Tuning a nanobody against a DUF4325 protein

The target was a DUF4325 domain-containing protein from Vibrionaceae: MIMKTKIAINKSDLASRRTASVERKALEEAILFGDAVEVDLESVNSISESYSDELFGVLVAKHGLDAFVKQVTILNAKESILRSIAKVIQRREIERKKPFETAENVAMA

The starting binder was this nanobody, numbered sequentially rather than by an antibody scheme: QVQLQESGGGLVQAGGSLRLSCAASGNIRLIKAMGWYRQAPGKEREFVAAINRDGITLYADSVKGRFTISRDNAKNTVYLQMNSLKPEDTAVYYCASRSRLYWGQGTQVTVSS

Backbone model:
Amino acid sequence: MIMKTKIAINKSDLASRRTASVERKALEEAILFGDAVEVDLESVNSISESYSDELFGVLVAKHGLDAFVKQVTILNAKESILRSIAKVIQRREIERKKPFETAENVAMA
Amino acid sequence: QVQLQESGGGLVQAGGSLRLSCAASGNIRLIKAMGWYRQAPGKEREFVAAINRDGITLYADSVKGRFTISRDNAKNTVYLQMNSLKPEDTAVYYCASRSRLYWGQGTQVTVSS
């Protein structure tokens, strides 16, 4: 049975990279264990590129875009917020797919 | 149904090392990730480390650089190599699997000064 995790971000203006890092860690644990994750952005009116990258971009850099879109659903976000998120995740996926893999991707496990 | 069995705990001096093992049995085909949590007396259970089927790892900040998680697929076993142990690492260590639905019984790790 696959668990579902719902995270609501109850702050209208998202700019703190430290706060984004805390939220990302909760998401990343769930993603690693295979949970379906819902991120509710109904309250969010603005998001900085640095927050968007720390919360979502880093996840794509580590887990890949396919895993991210398969497990993560963004709910109730304004179109401008969705565009910001799409920009950072596409950039990170392009960087991830360059010919030379990152150390994390080539680590023997 | 999945059964998880931890082993390898014990008493060790600060600066020492231990290796914990978690062997999985039962319907293991659906296990996506296995990991470790720990609980010290009077504290809530906290995440330590996990590894998924693809070899991607995640560590709590408090153990990064000291602990290494690894997986032996042939034995359906994960290992937690714990180096440079500190008294604050003293806890019961639990193995967990499949969105934390399955837990082992726990193994005590005690780190003395």

All structures and binding outcomes here were computed, not measured.

The first mutation, p.Leu58Phe, sharply lowered predicted binding. In the starting design, Leu58 of the binder's CDR2 loop rested against the target's Glu28 and Glu29. With phenylalanine there, the complex could not be modelled with confidence. Glutamate has a short hydrocarbon stem that a leucine can lean on, and a broad, rigid ring may not have fitted the same space. The starting design remained the incumbent, the best design so far.

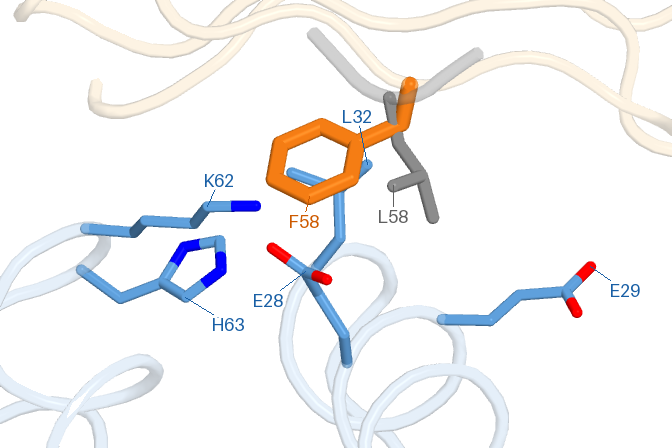
The p.Leu58Phe site near target Glu28, Glu29 and Leu32, with the old side chain in gray, the new one in orange and target residues in blue. The close-ups each come from a single predicted structure, whose polar contacts are dashed; the text follows the consensus of the predictions, so the two can differ.

For the p.Ser97Leu variant, binding probably persisted unchanged. Ser97 in CDR3 only grazed the target's Phe33, and the larger leucine did no more. Elsewhere, binder Ala33 reached target Leu32 and binder Arg98 formed a salt bridge with Asp35, while binder Ser99 lost Met3 and binder Arg100 lost its bridge to Glu29. These shifts may have cancelled out, and the leucine was not kept.

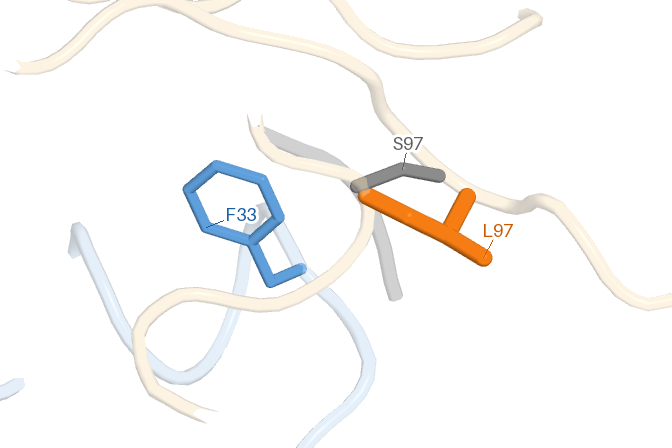
The p.Ser97Leu mutation beside target Phe33.

After p.Arg100His, the binder likely bound as before. Arg100 in CDR3 had formed salt bridges with the target's Glu29 and Asp35, whereas histidine offered a hydrogen bond to Glu29. Binder Ala33 also gained contact with target Leu32, and binder Tyr37 with target Phe33. A well-placed polar group, helped by this extra packing, seemed able to stand in for a full positive charge. The incumbent kept its arginine.

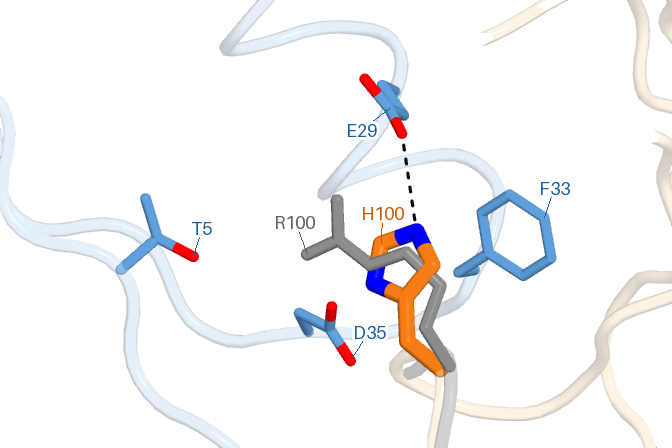
The p.Arg100His mutation with target Glu29, Phe33 and Asp35.

Within the binder's CDR2, the p.Thr57Ser change did not appreciably alter predicted affinity. Both residues made a backbone hydrogen bond to the target's Lys62, which would explain why threonine's methyl group was dispensable. Binder Tyr37 and Ser99 picked up contacts with target Phe33, but these brought no clear advantage, and threonine stayed.

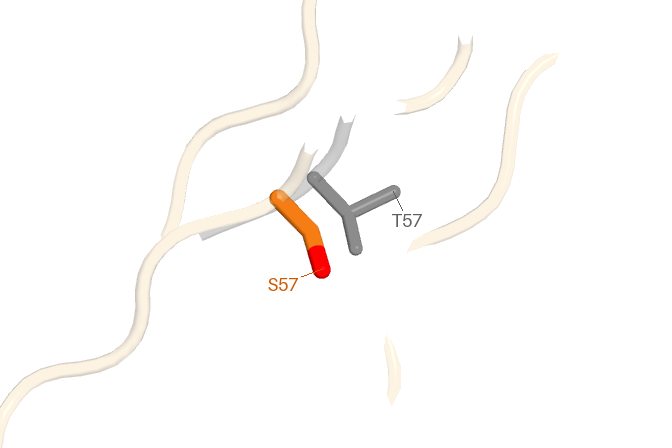
The p.Thr57Ser site, with no target residue close enough to be drawn.

Next to the incumbent, the p.Arg98Val variant was predicted to bind about equally well. Arg98 in CDR3 had lain against the target's Met1 and hydrogen-bonded to its backbone. Valine made no lasting contact with the target, and binder Arg100 lost its salt bridge to Glu29. Chain ends are often mobile, so the hold on Met1 may have been worth little. The incumbent was unchanged.

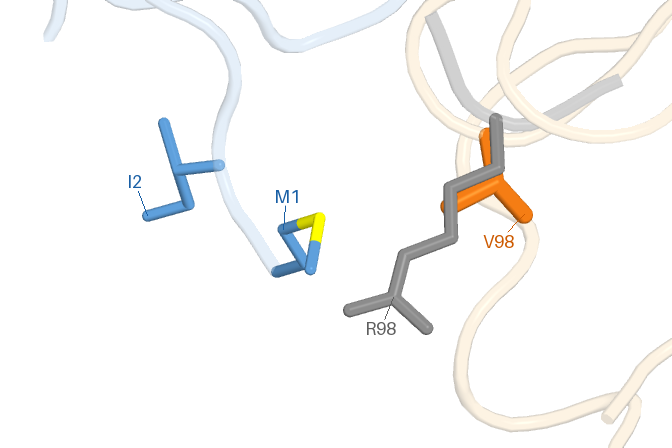
The p.Arg98Val mutation near target Met1 and Ile2.

Next came p.Leu58Gly, and predicted binding was diminished by it. Glycine removed the side chain that had covered the target's Glu28 and Glu29, and the model no longer placed the binder reliably. Taken with the phenylalanine result, this suggested that position 58 needed a side chain of about leucine's size and shape, so leucine was retained.

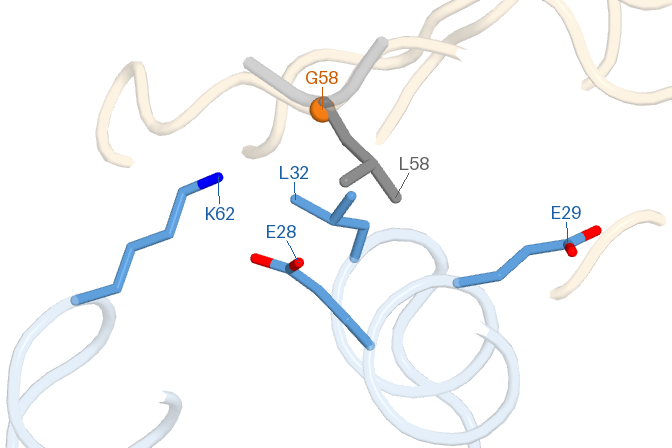
The p.Leu58Gly mutation with target Glu28, Glu29, Leu32 and Lys62.

Here p.Asn52Phe cut predicted binding steeply. Asn52 in CDR2 had sat against the target's Leu32, and a hydrophobic replacement might seem a natural partner for a leucine. Yet the variant gave no dependable arrangement of the two proteins. The ring was plausibly too bulky for a spot that the compact asparagine already filled, and it was discarded.

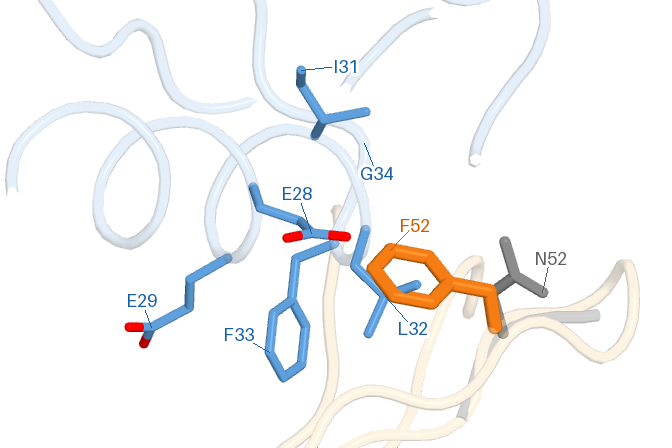
The p.Asn52Phe variant overlaid on the incumbent's pose, with nearby target residues including Leu32 and Phe33.

For the p.Ala50Glu variant, binding probably deteriorated a great deal. The methyl group of Ala50 in CDR2 had touched the target's Phe33, and with glutamate the binding mode became uncertain. A longer, negatively charged side chain would be crowded against that aromatic ring and close to the target's own Glu29. Either crowding or charge could explain the loss, and alanine stayed.

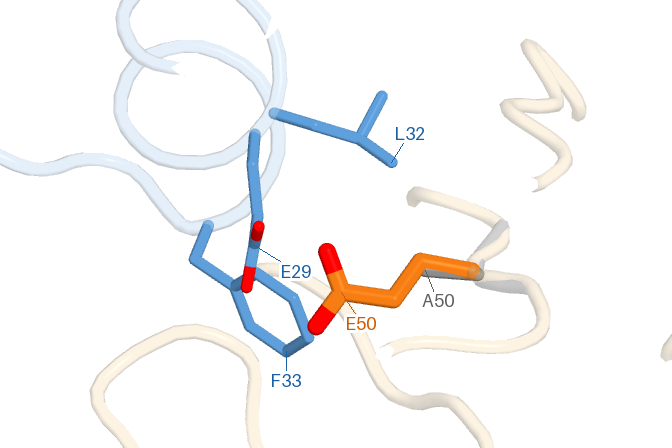
The p.Ala50Glu variant overlaid on the incumbent's pose, with target Glu29, Leu32 and Phe33.

After p.Ser97Asp, the binder likely bound far more loosely. Serine had only brushed the target's Phe33, yet its replacement left no trustworthy model of the complex. Since leucine had been tolerated here, size was an unlikely cause. More plausibly, a carboxylate was costly to shield from water at the edge of a hydrophobic contact. The mutation was dropped.

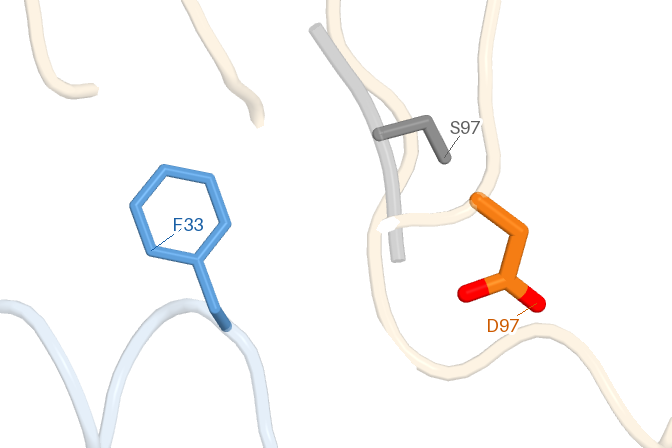
The p.Ser97Asp mutation beside target Phe33.

Within the binder, the p.Arg100Val change greatly decreased predicted affinity. The arginine's salt bridges to target Glu29 and Asp35 could not be made by valine, and the binder found no well-defined position. Histidine had at least kept a hydrogen bond to Glu29, whereas a short hydrocarbon side chain presumably left this acidic patch without a partner. Arginine was retained.

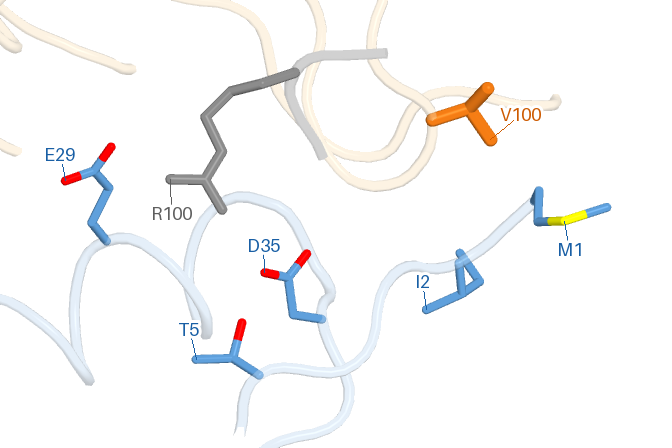
The p.Arg100Val variant overlaid on the incumbent's pose, with nearby target residues including Glu29 and Asp35.

Compared with the incumbent, the p.Arg98Asp variant was predicted to bind the target better. Aspartate gave up the arginine's contacts with target Met1 and only skimmed target Phe33. The gains came from other binder residues: framework Tyr37 and Phe47 both settled against Phe33, and Ser99 formed a backbone-to-backbone hydrogen bond with it.

Losing the arginine could not be the whole reason, because valine had brought no benefit. Aspartate may have favored a CDR3 shape that seated Phe33 more snugly, although similar contacts had appeared with p.Thr57Ser to no clear effect, so the explanation is incomplete. This variant became the new incumbent.

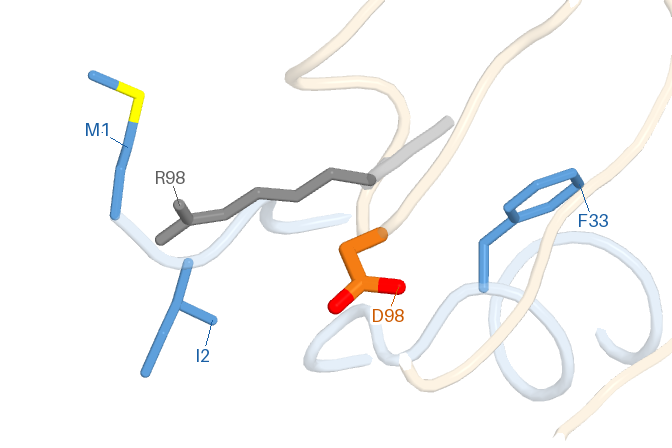
The p.Arg98Asp mutation with target Met1, Ile2 and Phe33.

On that background p.Asn52Arg was examined, and predicted binding was weakened by it. Arginine still touched the target's Leu32, as asparagine had, but the neighboring binder residue Ile56 lost its contacts with Leu32 and His63. As with phenylalanine, a larger residue at position 52 appeared to be a poor fit, in this case perhaps by displacing another part of CDR2. Asparagine stayed.

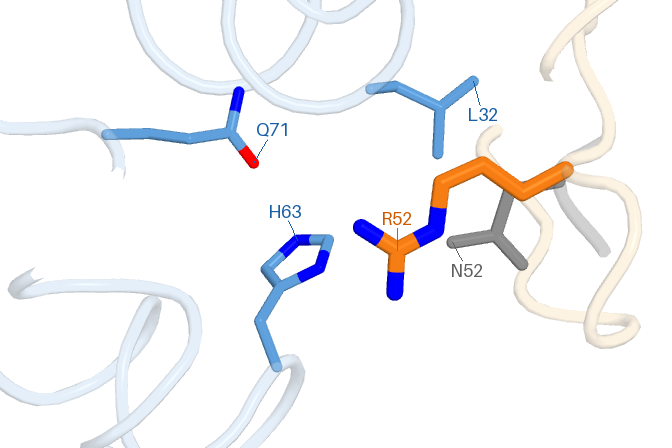
The p.Asn52Arg mutation with target Leu32, His63 and Gln71.

Here p.Ile56Phe lowered predicted binding. In the incumbent, Ile56 of CDR2 nestled against the target's Leu32, Lys62 and His63. Phenylalanine kept Lys62 and His63 but lost Leu32. Being hydrophobic was apparently not enough, and the flat ring seemed unable to fill the space as the branched isoleucine did. The mutation was not adopted.

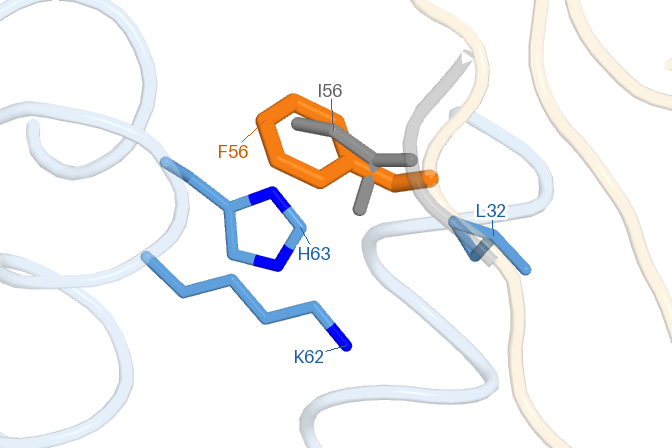
The p.Ile56Phe mutation with target Leu32, Lys62 and His63.

For the p.Ile56Gln variant, binding probably deteriorated. Glutamine made only glancing contact with target Leu32, Lys62 and His63, and the backbone hydrogen bond from binder Thr57 to Lys62 disappeared. Both replacements at position 56 had thus loosened the contact with Leu32, suggesting that isoleucine's compact, nonpolar shape helped hold this stretch of CDR2 against the target. It was kept.

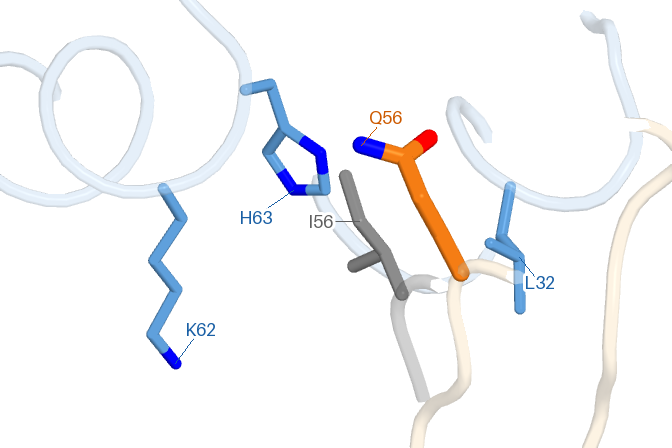
The p.Ile56Gln mutation with target Leu32, Lys62 and His63.

After p.Ile51Val, the binder likely bound much as before. Isoleucine and valine at this CDR2 position were both only marginally in touch with the target's Leu32. In nanobodies this side chain usually points into the domain's own core, so trimming it by a carbon would be expected to matter little at the interface. The incumbent stood.

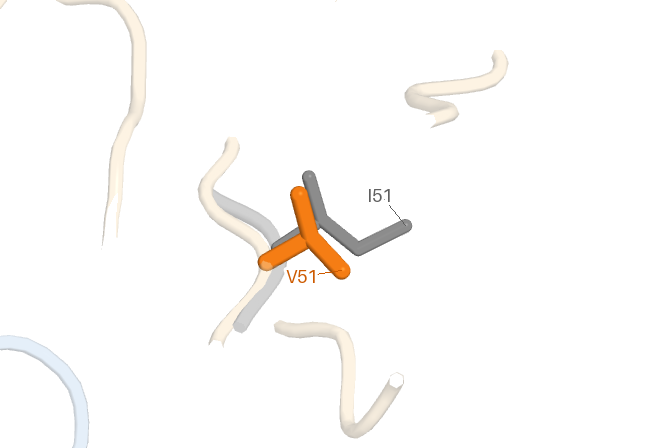
The p.Ile51Val site, with no target residue near enough to be drawn.

Within the binder's CDR1, the p.Ala33Gly change increased predicted affinity. Alanine had pressed against the target's Phe33, while glycine only lightly met target Leu32 and Phe33. Around it, binder Lys32 gained contact with target Gly34 and binder Leu58 with target Leu32, although binder Phe47 lost Phe33. Removing the methyl group may have let the end of the target's helix sit closer, trading a local contact for a better overall fit. This variant, carrying p.Ala33Gly + p.Arg98Asp, became the incumbent.

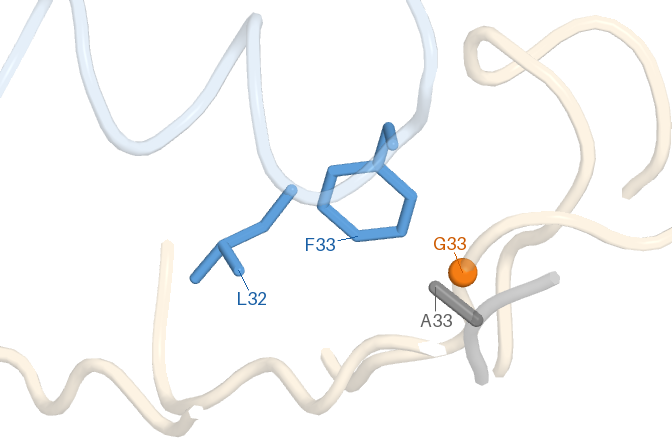
The p.Ala33Gly mutation with target Leu32 and Phe33.

Next to that incumbent, the p.Ser99Ile variant was predicted to bind far worse. Ser99 in CDR3 had touched target Met3, hydrogen-bonded to Asp35 and made a backbone-to-backbone bond with Phe33. Isoleucine kept the backbone bond and spread across Ile2, Met3, Gly34 and Asp35, but it could not hydrogen-bond to the aspartate. The broader contact probably did not repay covering a charged group with hydrocarbon, and serine was retained.

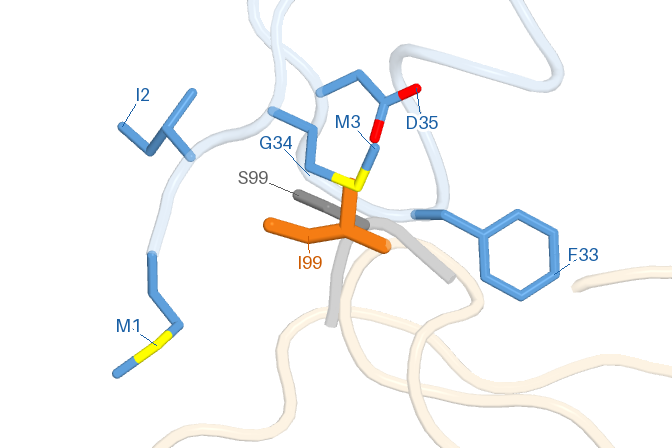
The p.Ser99Ile mutation with nearby target residues including Ile2, Met3, Gly34 and Asp35.

When p.Arg100Tyr was examined, predicted binding was greatly diminished. The incumbent's Arg100 bridged to target Glu29 and Asp35 and also lay against Phe33, while the tyrosine variant could not be positioned with any certainty. Tyrosine can donate a hydrogen bond, but its large, stiff ring may have been unable to present it where flexible arginine or smaller histidine could. The incumbent kept its arginine.

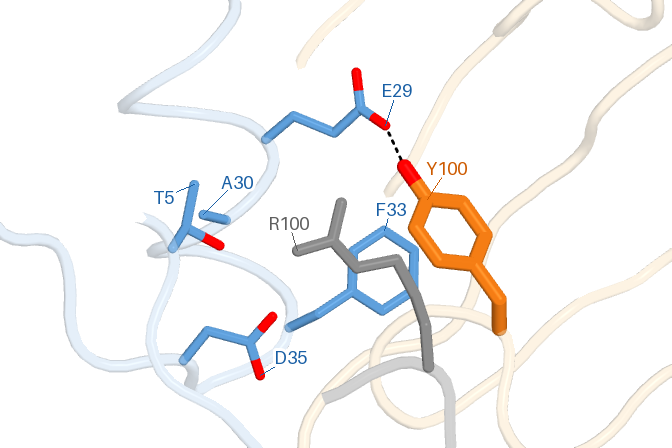
The p.Arg100Tyr mutation with nearby target residues including Glu29, Phe33 and Asp35.

The best design overall carried p.Ala33Gly + p.Arg98Asp. It was predicted to bind far better than the starting nanobody, though its modelled interface was only moderately confident. Its sequence was: QVQLQESGGGLVQAGGSLRLSCAASGNIRLIKGMGWYRQAPGKEREFVAAINRDGITLYADSVKGRFTISRDNAKNTVYLQMNSLKPEDTAVYYCASDSRLYWGQGTQVTVSS

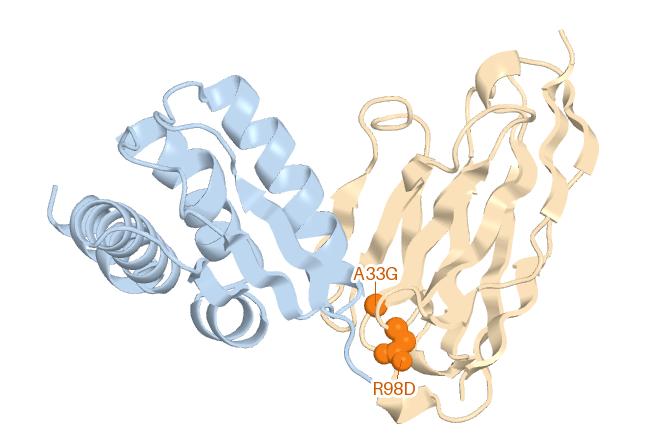
The final complex, with the target in pale blue, the binder in pale orange and the positions that differ from the start as orange spheres.

The predictions favored a binder that fitted closely around the target's Leu32 and Phe33 and met the flanking Glu29 and Asp35 with polar partners. In CDR2, that meant a small residue such as alanine at position 50, a compact asparagine at 52, and branched aliphatic side chains at 56 and 58, with isoleucine reaching Leu32, Lys62 and His63 and leucine covering Glu28, Glu29 and Leu32. Position 57 bonded to Lys62 through its backbone and accepted threonine or serine. Framework residues also took part, though they were never varied: Tyr37 hydrogen-bonded to Glu29 and touched Phe33, Phe47 lay against Glu29, and Asp61 formed a salt bridge with Lys25.

In CDR3, the models favored serine at 99 to hydrogen-bond with Asp35, and arginine at 100 to pair with Glu29 and Asp35, with histidine a comparable alternative when it was tried. Glycine at binder position 33 and aspartate at 98 were preferred despite making little contact themselves, and holding on to the target's Met1 appeared unnecessary. The predictions argued against phenylalanine at 52, 56 or 58, arginine at 52, glutamine at 56, glycine at 58, and acidic residues at 50 or 97 near the target's Phe33. They also disfavored isoleucine at 99 and valine or tyrosine at 100, where the target's acidic side chains appeared to need well-placed hydrogen-bond donors.